# An antibody interface on a TonB C-terminal domain

The target, a TonB C-terminal domain-containing protein from Flavobacteriales: MIVENMPAFGPCVRMRGDERHQCTQMEIIKYVSSNTKYPPIAKDAGIQGTVFVYFVVGKNGKVRDVKVLREVDPRLDKEAVRVVESLPTFEPGQQRGKSVSVQYTIPVKFIIR

The starting antibody Fv: VH: EVQLLESGGGLVQPGGSLRLSCAASGFTFPLPLMSWVRQAPGKGLEWVSAIVWLDGSTYYADSVKGRFTISRDNSKNTLYLQMNSLRAEDTAVYYCAKDFFPFAYWGQGTLVTVSS VL: DIQMTQSPSSLSASVGDRVTITCRASQSIRNYLNWYQQKPGKAPKLLIYAANKLQSGVPSRFSGSGSGTDFTLTISSLQPEDFATYYCQQGDIEKGSTFGQGTKVEIK

Numbering runs sequentially along each chain, rather than by an antibody scheme. All structures and binding outcomes here were computed, and none was measured.

The target site spanned helical residues (Q25, I28, I29), strand residues (T50, F52, Y54, Y104 to P107, K109) and a loop from L69 to V72. Initially, CDR-H2 lay across the helix and strands, with CDR-H1 alongside, while CDR-H3 and the light chain met the loop.

## CDR-H2 and the helix–strand patch

The first variant paired heavy-chain L54->Y with D99->I and was far less likely to bind, by the model. L54 had rested against target Q25, I29 and I106, while D99, in CDR-H3, had formed a salt bridge with target R70. Isoleucine cannot make that bridge, but with no reliable pose for the variant, neither substitution could be singled out.

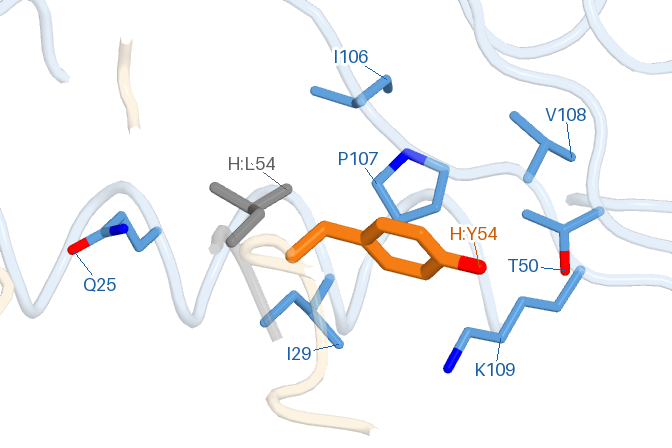
Heavy-chain L54->Y overlaid on the parent pose near target Q25, I29 and I106, with the old side chain gray, the new one orange and target residues blue. In every panel, a dashed line is a polar contact in that particular model; the discussion ignores those that don't recur across predictions.

Heavy-chain L54->F alone made binding far more likely in the model, and became the parent sequence. Phenylalanine kept leucine's contacts, reached target I28, Y104 and P107, and hydrogen-bonded through its backbone to target Q25. The broad ring probably covered this largely nonpolar patch better.

The pose also shifted. Heavy-chain P30 gained a backbone hydrogen bond to target T105, and heavy-chain P32 met target F52. The D99 salt bridge disappeared, as did hydrogen bonds from heavy-chain N74 and light-chain R30, apparently an affordable trade.

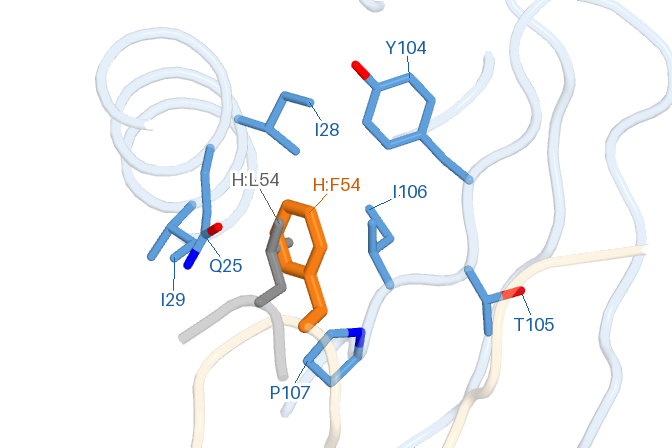
Heavy-chain L54->F among target Q25, I28, I29, Y104, I106 and P107.

## CDR-H1 and the target strands

With heavy-chain P30->Y, the model judged binding far less likely. Proline had lain against target Y54, Q103 and Y104 while bonding to T105. Tyrosine traded all of this for packing and a hydrogen bond at target H21, and heavy-chain P32 left target F52. A new salt bridge between light-chain D92 and target R70 did not compensate.

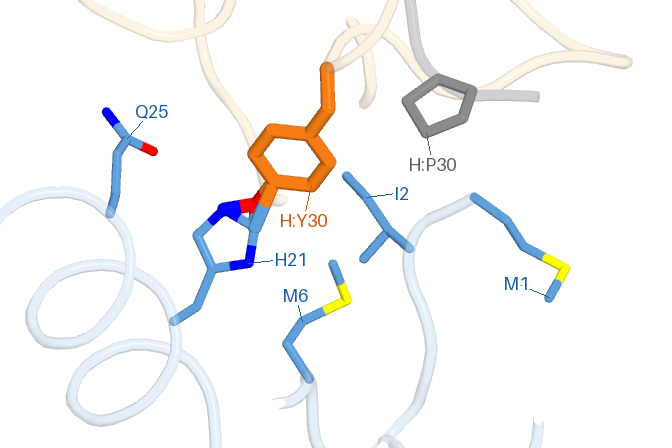
Heavy-chain P30->Y near target H21 and Q25, with the parent overlaid on the new pose.

Combining heavy-chain P30->K and F101->Y also left predicted binding far less likely. Lysine retained only the contact with target Q103, and P32 again lost its partner. In CDR-H3, F101 had leaned on target R70, whereas tyrosine merely grazed target L69. Either loss could have mattered.

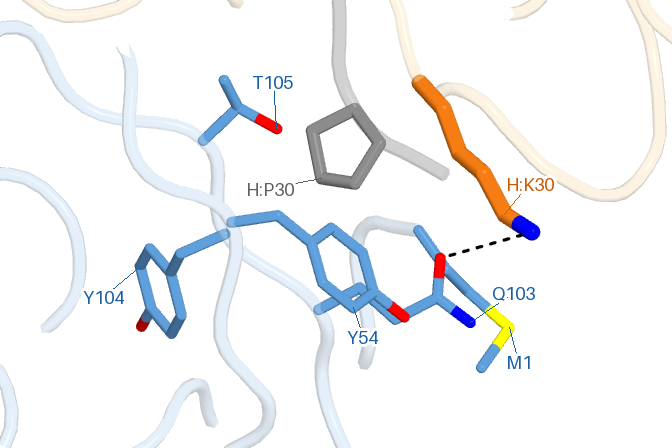
Heavy-chain P30->K beside target Y54, Q103, Y104 and T105.

The heavy-chain P30->V variant was far less likely to bind, according to the model. Valine only brushed target Q103, the pose moved, and the D92 bridge again appeared as the P32 contact vanished. Since even a small nonpolar replacement fared poorly, proline's constrained backbone may have held CDR-H1 against the strands.

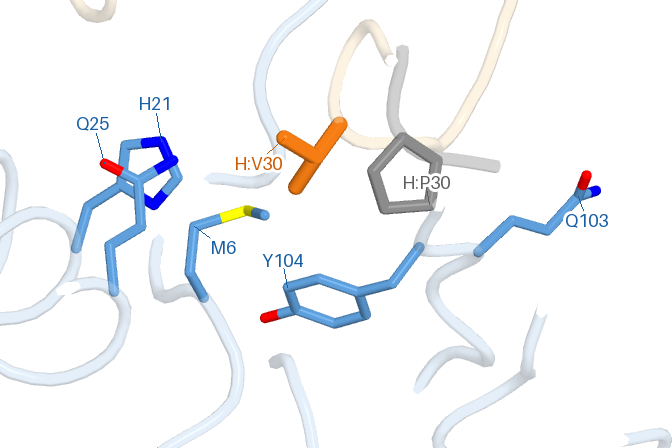
Heavy-chain P30->V near target Q103 and Y104, with the parent overlaid on the new pose.

## The light-chain edge and CDR-H2

Light-chain K53->Y, in CDR-L2, sharply lowered the modelled likelihood of binding. Lysine had only skimmed target E71; tyrosine made no lasting contact, and heavy-chain F101 came away from target R70. Losing a positive charge near glutamate may have contributed, but these contacts hardly explained so large a drop.

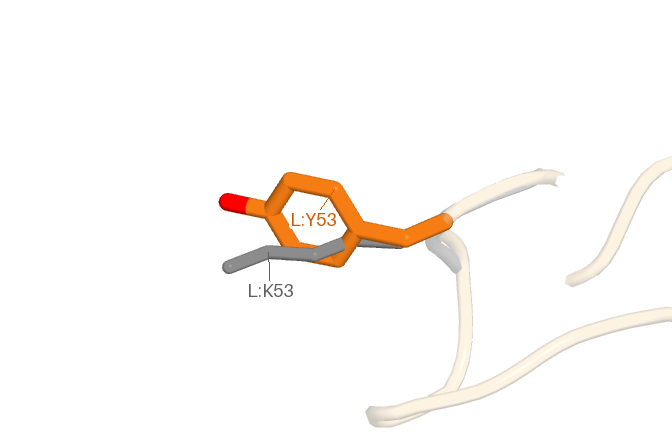
Light-chain K53->Y, with the parent overlaid on the new pose and no target residue close enough to draw.

Heavy-chain F54->Y together with F101->Y was far less likely to bind, by the model. The phenylalanines had contacted the helix–strand patch and target R70, respectively, and the variant had no dependable pose. Each gained a hydroxyl, which is costly to bury without a partner, though their effects could not be separated.

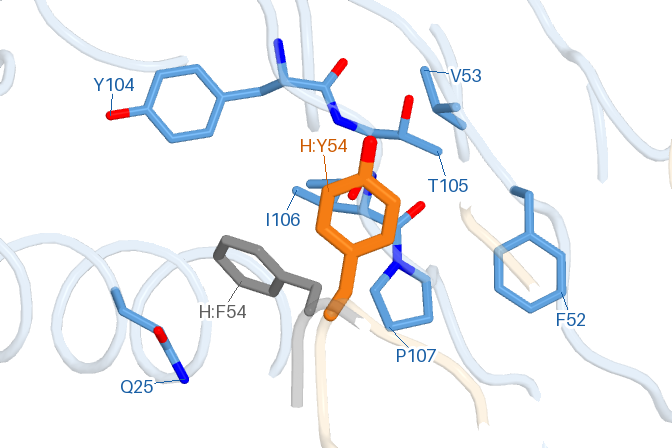
Heavy-chain F54->Y overlaid on the parent pose near target Q25, Y104, I106 and P107.

For light-chain I93->E, in CDR-L3, predicted binding was far less likely. Isoleucine had made only glancing contact with target R70. Glutamate might seem a natural partner for arginine, yet no trustworthy pose emerged, and the contacts left the reason open.

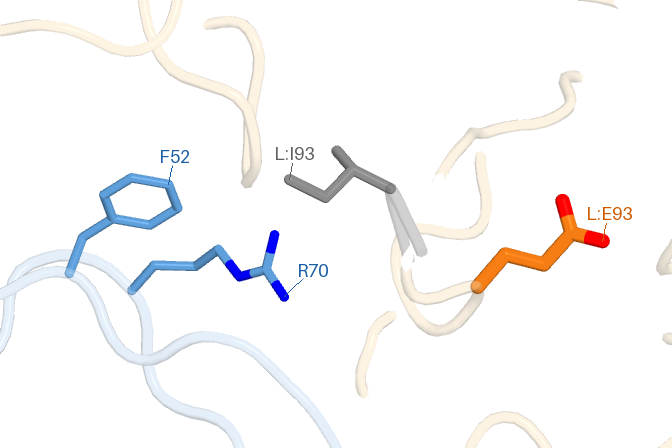
Light-chain I93->E overlaid on the parent pose beside target F52 and R70.

The model rated heavy-chain F54->T with S57->W far less likely to bind and could not place it reliably. Threonine offered much less surface than the ring, while bulky tryptophan replaced a serine that had hydrogen-bonded to target K109. Both were plausible liabilities.

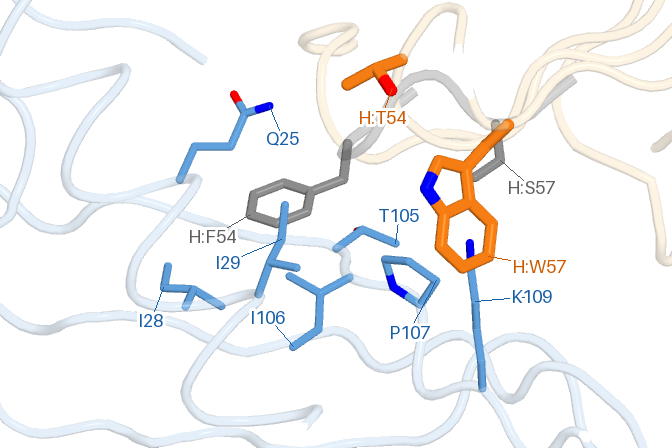
Heavy-chain F54->T and S57->W overlaid on the parent pose near target I29, I106, P107 and K109.

On its own, heavy-chain F54->Q also made binding far less likely in the model, with no convincing pose. A flexible, polar amide was presumably a poor substitute for a ring nestled among target I28, I29, I106 and P107.

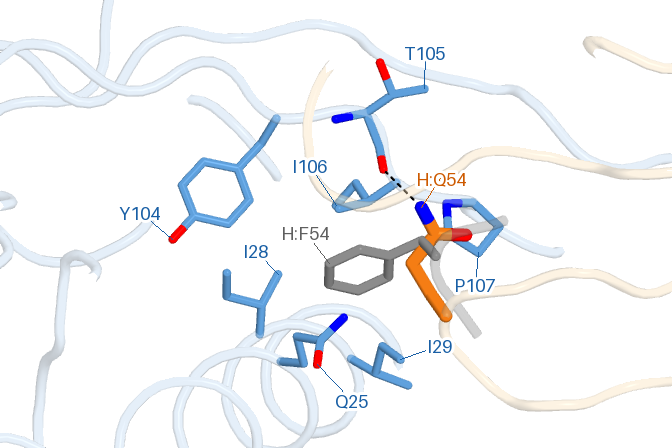
Heavy-chain F54->Q with target Q25, I28, I29, Y104 and I106.

## Around target T50, F52 and R70

Heavy-chain V52->I plus F100->Y was more likely to bind, by the model, and became the parent sequence. Isoleucine sat against target F52 and P107 just as valine had, and tyrosine, like phenylalanine, only grazed target R70. An extra methylene could have tightened the packing, but the unchanged contacts did not explain the gain.

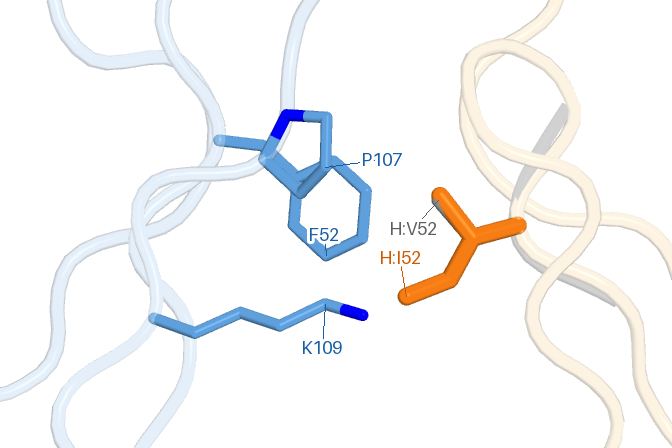
Heavy-chain V52->I beside target F52, P107 and K109.

Heavy-chain A104->D with light-chain E94->D raised the modelled likelihood of binding, and both were carried forward. Heavy-chain position 104 made no persistent target contact before or after. E94 had hydrogen-bonded to target T50; the shorter aspartate kept that bond, added one to the T50 backbone and nestled against target G49 and T50, suggesting a closer fit.

Elsewhere, heavy-chain Y100 reached target L69 and light-chain Y32 met target R70, while light-chain K53 lost a salt bridge with target E71. Neither substitution was tested alone.

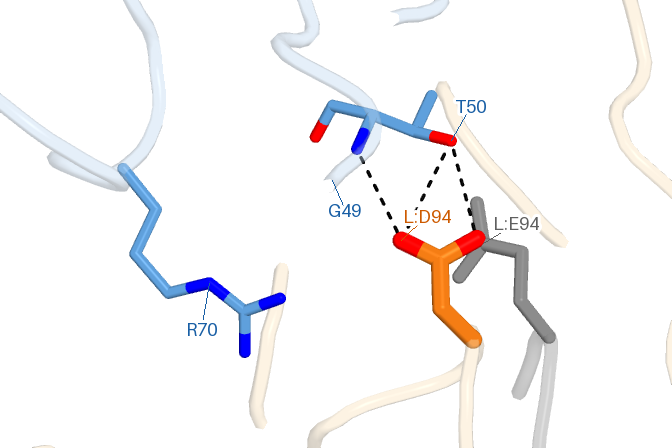
Light-chain E94->D near target G49, T50 and R70.

Heavy-chain Y100->F with light-chain D94->E, both reversions, gave a variant the model found less likely to bind. Phenylalanine left target L69 and only brushed R70, while glutamate kept just the hydrogen bond to target T50. Heavy-chain F29 and L33 also lost their strand contacts, and light-chain R30 its bond to target V72. This supported Y100 and D94 as a pair without apportioning credit.

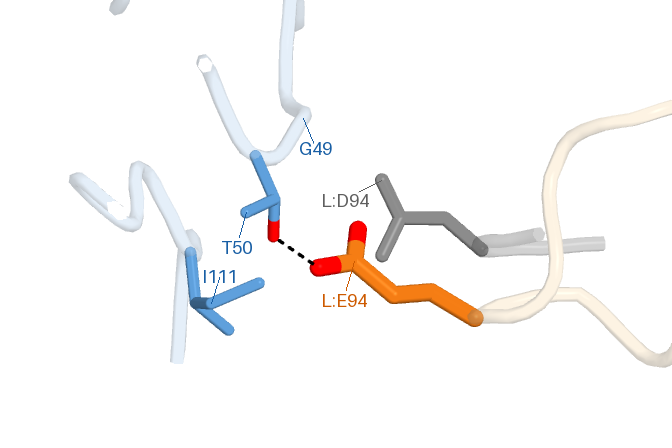
Light-chain D94->E near target G49, T50 and I111.

## CDR-H2 and CDR-H3 contacts

With heavy-chain D55->G and F101->L, binding became far less likely in the model. D55 had touched target I29 and formed a salt bridge with K109, whereas glycine scarcely met target Q25 and I29. F101 had spanned target F52, L69 and R70, but leucine reached only R70. Heavy-chain F54 also lost its backbone hydrogen bond, so the drop may have had several sources.

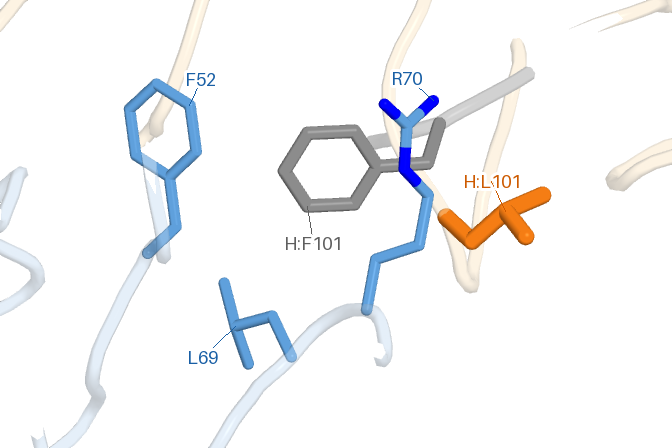
Heavy-chain F101->L with target F52, L69 and R70.

Heavy-chain F54->I was less likely to bind, by the model. Isoleucine held target Q25, I106 and P107, but lost I28, I29, Y104 and the backbone bond to Q25. Heavy-chain N74 regained its bond to Q25, while heavy-chain F29 left target Y54 and P30 lost its bond to target T105. Hydrophobicity without the ring's breadth seemed only a partial substitute.

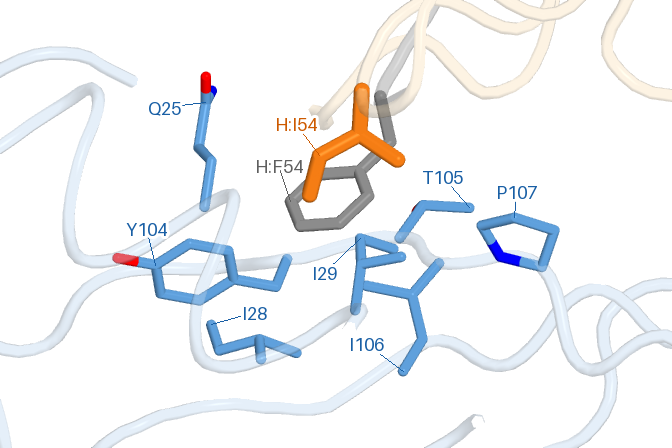
Heavy-chain F54->I among target Q25, I28, I29, Y104, I106 and P107.

## The whole interface

The best design carried heavy-chain V52->I, L54->F, F100->Y and A104->D, plus light-chain E94->D. By the model, it was far more likely to bind than the starting antibody, and its interface was predicted with confidence.

Its sequence: VH: EVQLLESGGGLVQPGGSLRLSCAASGFTFPLPLMSWVRQAPGKGLEWVSAIIWFDGSTYYADSVKGRFTISRDNSKNTLYLQMNSLRAEDTAVYYCAKDYFPFDYWGQGTLVTVSS VL: DIQMTQSPSSLSASVGDRVTITCRASQSIRNYLNWYQQKPGKAPKLLIYAANKLQSGVPSRFSGSGSGTDFTLTISSLQPEDFATYYCQQGDIDKGSTFGQGTKVEIK

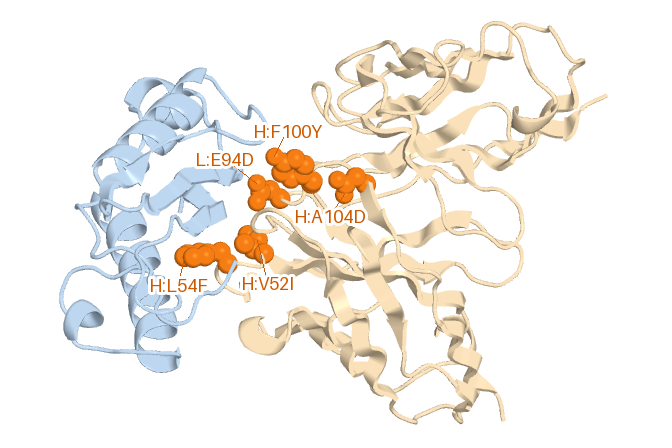
The final complex, with the target pale blue, the binder pale orange and side chains that differ from the start as orange spheres.

The predictions most clearly favored phenylalanine at heavy-chain 54, covering the target's helix–strand patch, and proline at heavy-chain 30, against the strands. They disfavored smaller or polar side chains at 54 and every replacement tried at 30.

Evidence from paired substitutions was less direct. On the heavy chain, it favored nonpolar I52 against target F52, aromatic Y100 and F101 near target L69, and acidic D55 with small, polar S57 at target K109. On the light chain, it favored a short acid, D94, at target T50. Finally, the predictions argued against treating light-chain K53 and I93 as free positions, however faint their contacts looked.